An antibody Fv against the biopolymer transporter ExbD

The target was ExbD from Gammaproteobacteria, a component of the Ton system that powers nutrient uptake across the outer membrane. The sequence used may represent one domain of the protein.

Target sequence: MTSSFVRESGVEVNRPTAAHAVSQKQAGIFVAITAANDIYIDKRQVDVERVQATLEHLLLDQPDASLVIQADEHAFNGTVVKVMDAAKGAGVKNIALAAEKP

The binder was an antibody Fv, made of a heavy variable domain (VH) and a light variable domain (VL).

Starting design: VH: QVQLVQSGAEVKKPGSSVKVSCKASGGSFSRYAIGWVRQAPGQGLEWVGSVFIQVNFINYARKFQGRVTITADKSSNIAYMELTSLRFEDTAVYYCARTPSPLEIIRDPDAPDGMEVWGQGTTVTVSS VL: QSALTQPPSASGSPGQSVTISCTGTYNDIEPFDDVSWYQQHAGKVPKLMIFEVSKRPSGVPDRFSGSKSGNTASLTVSGLQAEDEADYYCSSELGSAFTYVFGGGTKLTVL

Here is the predicted structure of the unmutated complex.
Amino acid sequence: MTSSFVRESGVEVNRPTAAHAVSQKQAGIFVAITAANDIYIDKRQVDVERVQATLEHLLLDQPDASLVIQADEHAFNGTVVKVMDAAKGAGVKNIALAAEKP
Amino acid sequence: QVQLVQSGAEVKKPGSSVKVSCKASGGSFSRYAIGWVRQAPGQGLEWVGSVFIQVNFINYARKFQGRVTITADKSSNIAYMELTSLRFEDTAVYYCARTPSPLEIIRDPDAPDGMEVWGQGTTVTVSS
Amino acid sequence: QSALTQPPSASGSPGQSVTISCTGTYNDIEPFDDVSWYQQHAGKVPKLMIFEVSKRPSGVPDRFSGSKSGNTASLTVSGLQAEDEADYYCSSELGSAFTYVFGGGTKLTVL
């Protein structure tokens, strides 16, 4: 399943190097919701039913990662809520919504 | 077209602070991140930190954690980087650069996913 | 030392091809496709030449190409021209968005 192979740099970020140490404390996951209500995590489209599992995988490497949801102004509120619920179910502690306004 | 215009050169003493500004003209910061990159004389590029302005999502390079504060003002389209407890080795040109957010990359798959728009740089000199 | 290792210099004669390597320390490159290359002429701001390993922004000639194999990314400049003399930096966006690391840079000299 290709979305389960979406790797955030958590594995690379957690390895002991100067550059990796630099990046690992500011980890964040971005979820984009398009005007067509398609959901993207790490540039890959993810079915809404798989969002929670995808986020659970990403959190294994980065358990304290913040989540930013970027929603197009025409995205349905229902889709945004489903993504928020999936993130809470995955154990994301901090969620920010960057919803476009007309 | 977007331009990033930075504040002017600064000469500072060790132990002091500097705050560099980066103003977008011809566009808006709200869908983009601003990265701060510095370059000491004769040296390479070094990432300092970034801000995604819409929600003030901020990342710092670990080397600068505790000494750097990055902020942004959406209404004025200005991002700021403040570096405190300045040392001689902080002498560098400080650049801001803009990168598209994930949603912008998805909307335009030909949009460069990188730091394509750079400010002109702000020279900060730390000397006695 | 930088997590992305580049040779400090490279050279070639006009018309030749030169390849600049960028090797990560702990699988910084192999797992993802977010390597970029920047060109910087003396006294100028950096210019994005390659993004997502191998893509060129509009206006960058196709004699600039990028690739990766394992934990090493490569920038190849074919048909070398005098104006290609510059410093070249690789970078990688790490797993968290808007988080970057740069290589130490390679000074390309055109003989």
């Amino acid at each position: 399943m290709t979305s389960s192979f979406v790797r955030e740099s958590g594995v690379e970020v957690n390895r002991p190097t100067a550059a990796h140490a630099v990046s690992q404390k500011q980890a964040g996951i971005f979820v984009a919701i398009t005007a067509a209500n398609d959901i993207y995590i790490d540039k890959r489209q993810v079915d809404v039913e798989r969002v929670q599992a995808t986020l659970e995988h990403l959190l294994l490497d980065q358990p304290d990662a913040s989540l930013v949801i970027q929603a197009d102004e025409h995205a349905f509120n229902g889709t945004v809520v489903k993504v928020m619920d999936a993130a809470k179910g995955a154990g994301v502690k901090n969620i920010a919504l960057a919803a476009e306004k007309p | 077209q977007v331009q990033l215009v930075q504040s002017g050169a600064e000469v500072k003493k060790p132990g002091s602070s500097v705050k560099v500004s980066c103003k977008a003209s011809g566009g808006s910061f709200s869908r983009y991140a601003i990265g701060w990159v510095r370059q000491a004389p004769g040296q390479g590029l070094e990432w300092v930190g970034s801000v995604f302005i819409q929600v003030n999502f901020i990342n710092y390079a670990r080397k600068f954690q505790g000494r750097v504060t990055i902020t942004a003002d959406k209404s004025s389209n200005i991002a700021y980087m403040e570096l405190t407890s300045l040392r001689f080795e902080d002498t560098a040109v400080y650049y801001c650069a803009r990168t598209p957010s994930p949603l912008e990359i998805i909307r335009d798959p030909d949009a460069p996913d990188g730091m394509e728009v750079w400010g002109q740089g702000t020279t900060v000199t730390v000397s006695s | 030392q930088s997590a992305l290792t580049q040779p400090p210099s490279a050279s070639g004669s006009p018309g030749q091809s030169v390849t600049i390597s960028c090797t990560g320390t702990y699988n910084d490159i192999e797992p993802f496709d977010d390597v970029s290359w920047y060109q910087q002429h003396a006294g100028k701001v950096p210019k994005l030449m390659i993004f997502e390993v191998s893509k060129r922004p509009s206006g960058v000639p196709d004699r600039f190409s990028g690739s990766k194999s394992g934990n090493t990314a490569s920038l190849t400049v074919s048909g070398l021209q005098a104006e290609d003399e510059a410093d070249y930096y690789c970078s990688s966006e790490l797993g968290s968005a808007f988080t970057y690391v740069f290589g130490g840079g390679t000074k390309l000299t055109v003989l």

The site lay mostly on the target's strands, which carried Phe30, Ala32, Tyr40, Val68, Gln70, Asp72 and the stretch from Ala96 to Glu100. Neighbouring loops contributed Gln26 and Lys43. Binder residues are always marked VH or VL here, and unmarked residues belong to the target. Numbering runs sequentially along each chain and follows no antibody scheme.

Every structure and binding effect described here was a computational prediction, not a measurement. Each step made one or more swaps in the best design so far, called the reference, and was judged against it. The starting design was the first reference.

Step 1. The swap was VL Ser96Phe, in CDR-L3. The serine had hydrogen-bonded to the backbone of Gln26 and Gly28 and rested against Ala27. According to the structural model, the swap decreased binding. The phenylalanine lay against Ile29 instead, and the binder shifted on the target. A ring with no hydroxyl could not replace the serine's hydrogen bonds, and the new nonpolar contact apparently did not compensate. The reference was unchanged.

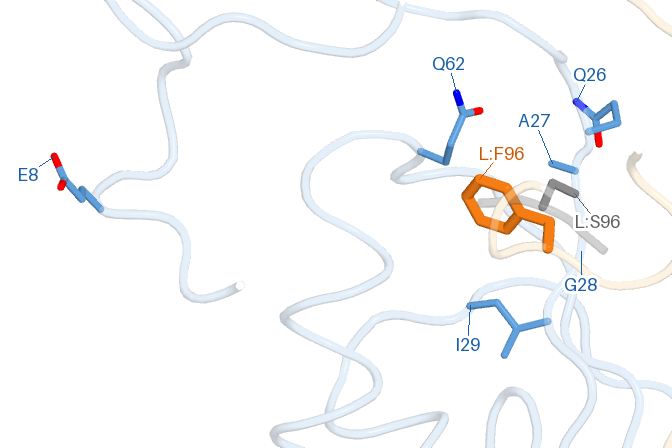
VL Ser96Phe near Gln26, Ala27, Gly28 and Ile29, with the old side chain in gray, the new one in orange and target residues in blue. These views use one predicted model apiece and draw its polar contacts as dashes; the description keeps to bonds found in a majority of the models.

Step 2. Three swaps came together: VH Val55Met, VL Tyr26Met and VL Ser96Tyr. VH Val55, in CDR-H2, had sat against Val68, Ala96 and Ala98. VL Tyr26 had made no steady contact, while VL Ser96 had held the backbone of Gln26 and Gly28. Binding dropped sharply, per the model. The variant could not be placed on the target with confidence, so there were no new contacts to interpret. Two small interface residues had become larger, which may have spoiled the fit, but no single swap could be blamed from this step. All three were discarded.

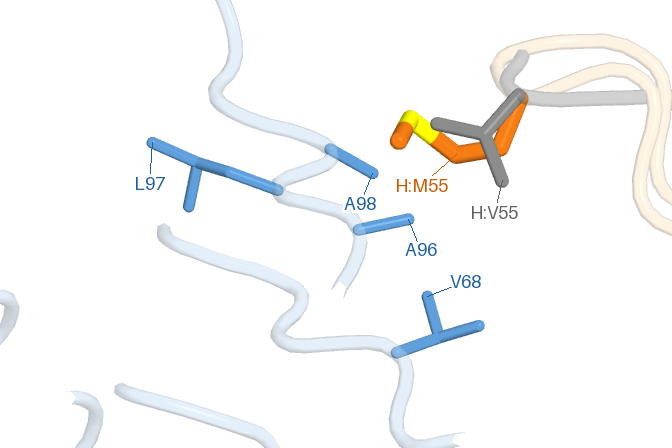
VH Val55Met near Val68, Ala96, Leu97 and Ala98, with the variant laid onto the earlier design's pose.

Step 3. VH Val55Met was made alone, replacing the valine that met Val68, Ala96 and Ala98. The prediction was a binder far less potent at binding the target than the reference. The methionine touched Ala96, Leu97 and Ala98 and made a backbone hydrogen bond to Arg15, but it no longer met Val68. The binder moved, and VL Ser96 lost its bond to Gly28. This nonpolar patch probably suited a short, branched side chain better than a long, flexible one. The valine stayed.

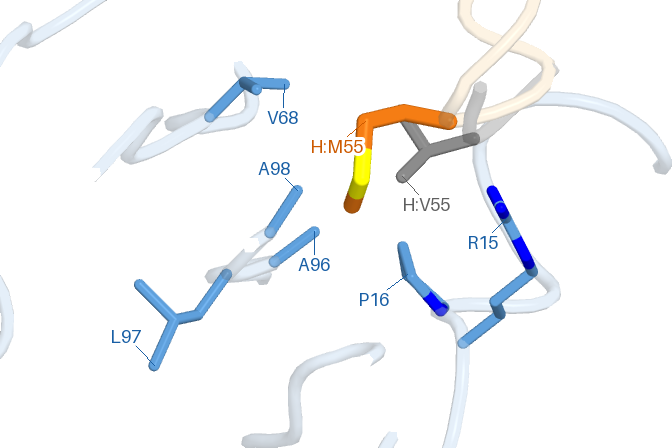
VH Val55Met with Arg15, Val68, Ala96, Leu97 and Ala98, the old binder being laid onto the new pose.

Step 4. This step combined VH Ser101Arg and VH Pro102Ala, both in CDR-H3, with VL Leu94Tyr. The serine had hydrogen-bonded to Gln70, the proline had touched Phe30, and the leucine had only grazed Ser23. Predicted binding went down. VH Arg101 leaned on Phe30 without bonding to Gln70. VH Ala102 kept the Phe30 contact and gained a backbone hydrogen bond to Gln70, while VL Tyr94 brushed Lys25 and Gln62. In the altered pose, VH Phe57 reached Ser66, but VL Ser96 lost its bond to Gln26 and VL Ala97 left Phe30. The losses may have outweighed the gains, though the effects of the swaps could not be separated. None was kept.

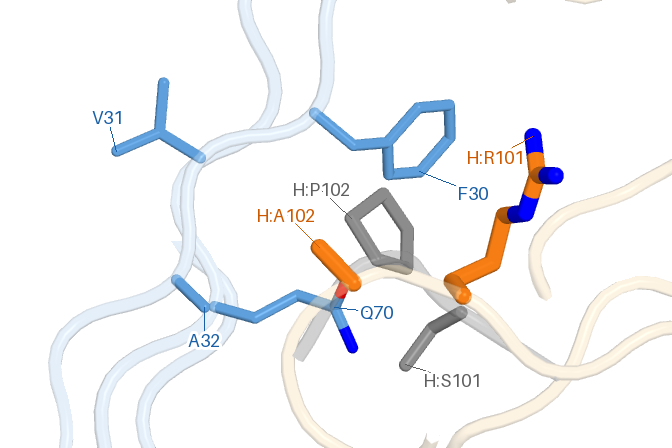
VH Ser101Arg and VH Pro102Ala near Phe30, Val31, Ala32 and Gln70, with the old binder laid onto the new pose.

Step 5. The swap was VH Ser101Glu, at the serine that hydrogen-bonded to Gln70. Under this swap, the computed affinity moved steeply downward. The glutamate still bonded to Gln70, but it brought a negative charge close to the target's Glu100. The binder shifted, and VL Ser96 lost its bond to Gly28. Charge repulsion was a likely cause, and the extra length may also have mattered, since the serine had made its bond while staying small and neutral. The reference stood.

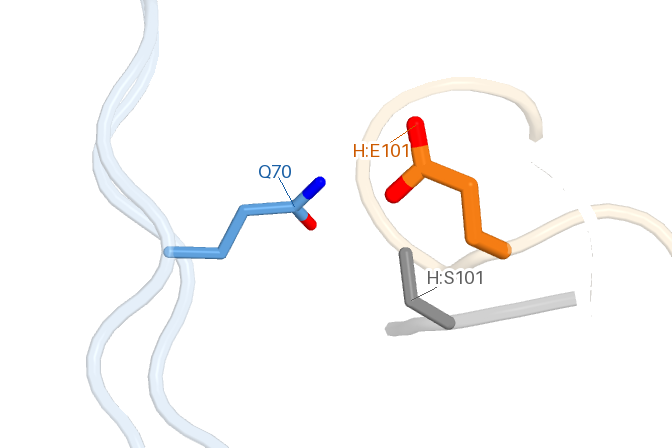
VH Ser101Glu beside Gln70.

Step 6. The swaps were VH Asn59Tyr, VH Ile106Ala and VL Gly95Leu. The asparagine had rested on Gln26 and the isoleucine on Tyr40, while the glycine had no lasting contact. Modelled binding afterwards was much weaker, and no reliable placement of the binder emerged. Alanine might have been too short to reach Tyr40, or the two larger residues might have crowded their loops, but there were no contacts to test either idea. The set was dropped.

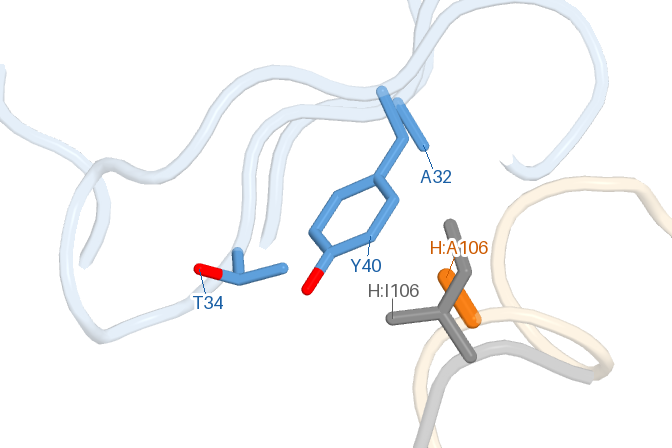
VH Ile106Ala near Ala32, Thr34 and Tyr40, with the variant laid onto the earlier design's pose.

Step 7. VH Phe52Tyr added a hydroxyl to a CDR-H2 ring that had lain against Phe30, Gln70 and Ala98. According to the structural model, this reduced binding. The tyrosine kept Phe30 and Ala98 and formed a hydrogen bond to Gln70, but the binder moved and VL Ser96 lost its bond to Gln26. A hydroxyl must shed water to enter an interface, and here the new bond may not have repaid that cost and the displacement. Phenylalanine was retained.

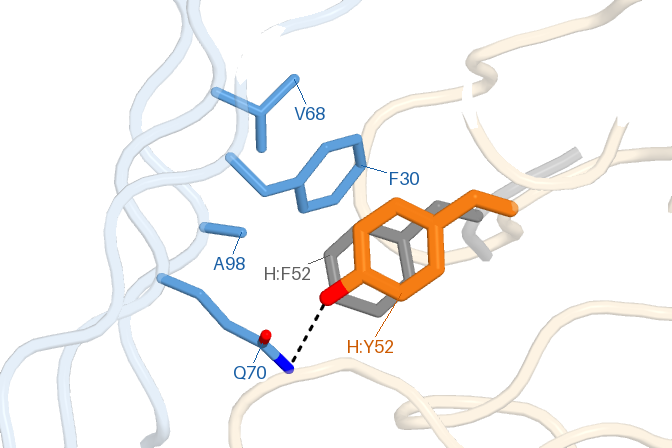
VH Phe52Tyr among Phe30, Val68, Gln70 and Ala98.

Step 8. Three swaps were made in CDR-L3: VL Gly95Tyr, VL Phe98Trp and VL Thr99Tyr. The glycine had made no steady contact, the phenylalanine had met Phe30, and the threonine had just brushed Gln26. Binding fell heavily, per the model. VL Tyr95 grazed Gly28 and Asp42, VL Trp98 remained on Phe30, and VL Tyr99 lay against Gln24 and Lys25. As the binder moved, VL Ser96 lost both its hydrogen bonds and VL Ala97 lost Phe30. The combined bulk probably pushed the loop out of its close fit, though no one swap could be singled out. The starting design remained the reference.

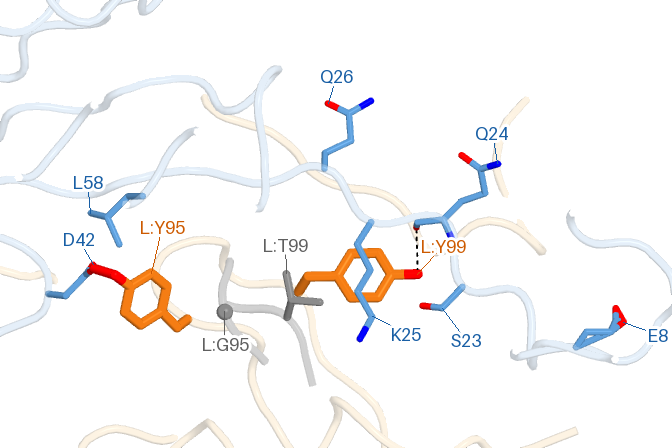
VL Gly95Tyr and VL Thr99Tyr near Gln24, Lys25, Gln26 and Asp42.

Step 9. The swap was VH Pro102Leu, at a CDR-H3 position that had touched only Phe30. The prediction was a binder more potent at binding the target than the reference. The leucine spread across Phe30, Val31, Ala32 and Lys43, and its backbone hydrogen-bonded to Gln70. The pose adjusted, costing the bonds from VH Gln54 to the Ala99 backbone and from VL Ser96 to Gly28. Replacing proline freed a backbone NH, but alanine had also bonded to Gln70 in step 4, within a weaker variant. The leucine's broader nonpolar coverage therefore seemed the likelier advantage. This design became the reference.

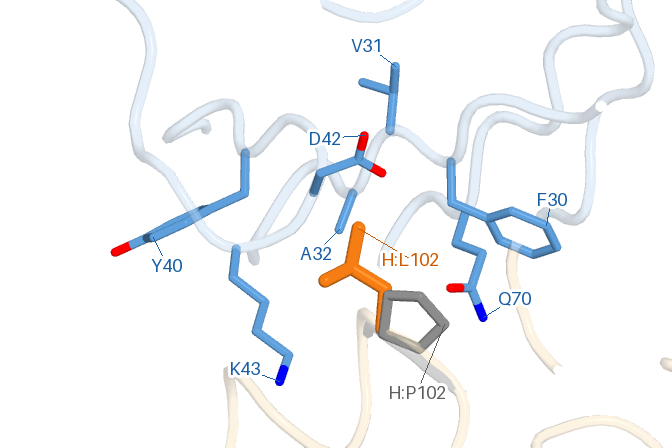
VH Pro102Leu with Phe30, Val31, Ala32, Lys43 and Gln70, the old binder being laid onto the new pose.

Step 10. VH Ile58Met changed a CDR-H2 residue that had no steady contact with the target. Predicted binding stayed about where it was. The methionine only skimmed Val13 and Asn14. With a shift in pose, VH Ile105 met Lys43 and VL Ser96 regained its bond to Gly28, yet these additions brought no clear benefit. The position was probably too peripheral for this swap to matter much, and it was not carried forward.

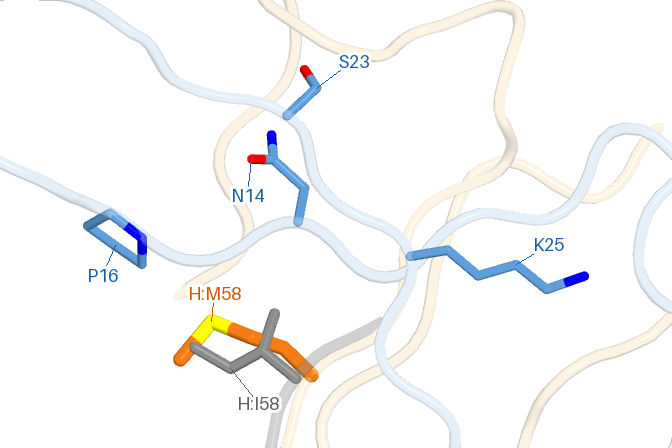
VH Ile58Met near Asn14, Pro16, Ser23 and Lys25.

Step 11. The swap was VH Ile106Met, at the CDR-H3 residue that rested on Tyr40. Under this swap, the modelled affinity moved downward. The methionine touched both Tyr40 and Lys43. The binder shifted, VH Gln54 recovered its bond to Ala99, and VH Ile105 met Lys43. These gains did not explain the decline, although a flexible methionine may have cost more to hold still than a branched isoleucine. The step 9 design remained the reference.

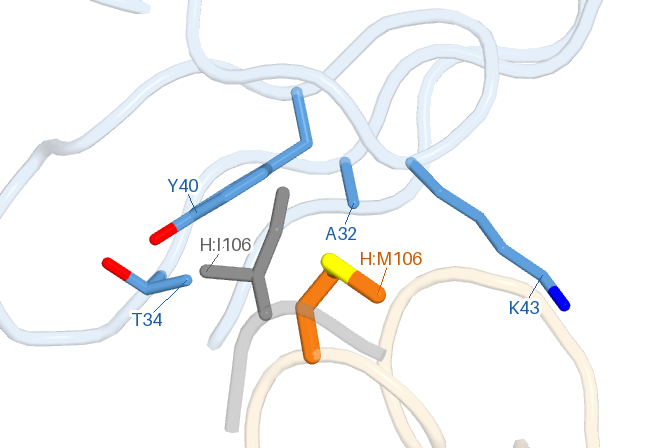
VH Ile106Met near Ala32, Thr34, Tyr40 and Lys43.

Step 12. This step joined VH Leu103Tyr, VH Ile106Val and VL Ala97Pro. The leucine had touched Ala32, Gln70 and Asp72, with a backbone hydrogen bond to Gln70. The isoleucine had lain on Tyr40 and the alanine on Phe30. Predicted binding afterwards was stronger. VH Tyr103 kept the backbone bond, lay along Gln70, Asp72 and Glu100, and hydrogen-bonded to Asp72. VH Val106 still met Tyr40, and VL Pro97 covered Gly28 as well as Phe30. In the new pose, VH Arg31 bonded to the Lys101 backbone and VH Ile105 touched Lys43, while VH Arg107 lost its salt bridge to Asp72 and met the target's Pro102. Tyrosine plausibly suited this polar edge, and proline may have stiffened CDR-L3, but the credit belonged to the set. All three swaps entered the reference.

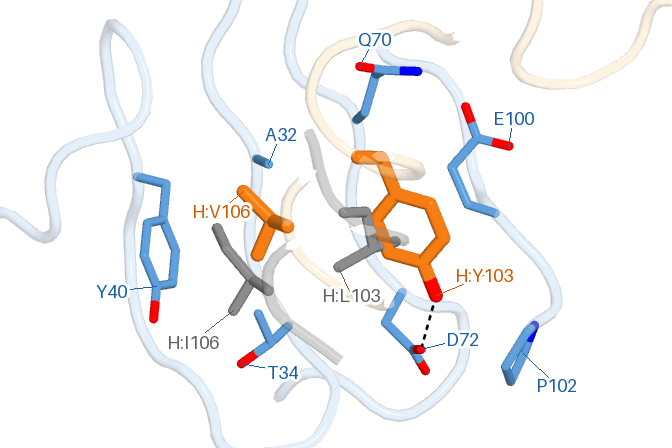
VH Leu103Tyr and VH Ile106Val near Tyr40, Gln70, Asp72 and Glu100.

Step 13. VH Leu102Gln replaced the leucine that covered Phe30, Val31, Ala32 and Lys43 and bonded through its backbone to Gln70. According to the structural model, the swap greatly decreased binding. The glutamine hydrogen-bonded to the backbone of Phe30, Asp42 and Lys43 and rested against Tyr40, Asp42 and Lys43, but the Gln70 bond was gone. The binder moved, breaking the bond from VH Asn59 to Gln26, the VH Ile105 contact with Lys43, and a salt bridge from VL Glu52 to Lys43. The polar side chain seemed to have left the nonpolar patch for other partners, at the expense of the wider fit. Leucine stayed.

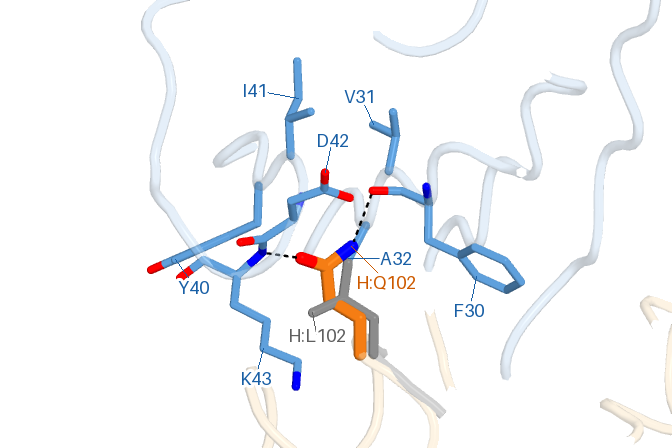
VH Leu102Gln among Phe30, Val31, Ala32, Tyr40, Asp42 and Lys43.

Step 14. The swap was VL Phe98Met, at a ring that had lain against Phe30. Binding dropped, per the model. The methionine still touched Phe30, but the binder settled differently. VH Phe52 gained Val68 and Gln70, VH Phe57 traded Gln26 and Ala27 for Val68, and VL Glu52 lost its salt bridge to Lys43. A rigid aromatic ring probably braced against Phe30 better than a flexible chain did. The swap was not kept.

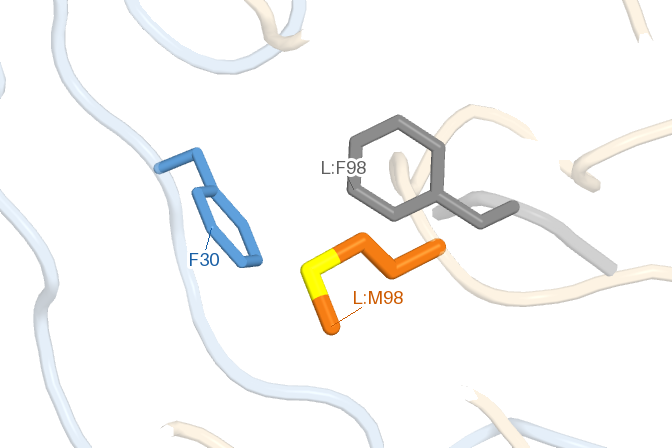
VL Phe98Met beside Phe30.

The best design overall was the one from step 12, carrying VH Pro102Leu, VH Leu103Tyr, VH Ile106Val and VL Ala97Pro. It was predicted to bind far better than the starting design, and its interface was modelled with confidence.

Final design: VH: QVQLVQSGAEVKKPGSSVKVSCKASGGSFSRYAIGWVRQAPGQGLEWVGSVFIQVNFINYARKFQGRVTITADKSSNIAYMELTSLRFEDTAVYYCARTPSLYEIVRDPDAPDGMEVWGQGTTVTVSS VL: QSALTQPPSASGSPGQSVTISCTGTYNDIEPFDDVSWYQQHAGKVPKLMIFEVSKRPSGVPDRFSGSKSGNTASLTVSGLQAEDEADYYCSSELGSPFTYVFGGGTKLTVL

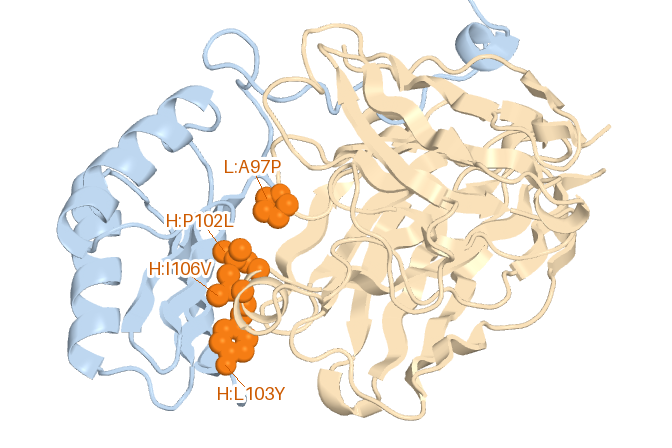
The whole final complex, with the target in pale blue, the binder in pale orange and the side chains that differ from the start as orange spheres.

The predictions favored a binder that surrounded Phe30 with nonpolar side chains: VH Phe52, VH Phe57, VH Leu102, VL Pro97 and VL Phe98. The clearest single lesson was at VH position 102, where leucine covered Phe30 to Ala32 and did better than proline or glutamine. Short, branched residues suited VH position 55, against Val68 and Ala96, and VH position 106, against Tyr40.

The polar contacts centred on Gln70, held by the small, neutral VH Ser101 and the backbone of VH Leu102 and VH Tyr103. That tyrosine also bonded to Asp72, though it was never tested alone. VH Asp113 and VL Glu52 paired with Lys43, and VL Ser96 offered a small hydroxyl to the Gly28 backbone.

The predictions argued against a negative charge at VH position 101, near Glu100, and against added polarity at VH positions 52 and 102. They also disfavored piling bulk into CDR-L3, or putting methionine in place of the branched or aromatic residues at VH 55, VH 106 and VL 98. An extra contact or hydrogen bond was not enough in itself, since several variants gained one and were still predicted to bind more weakly.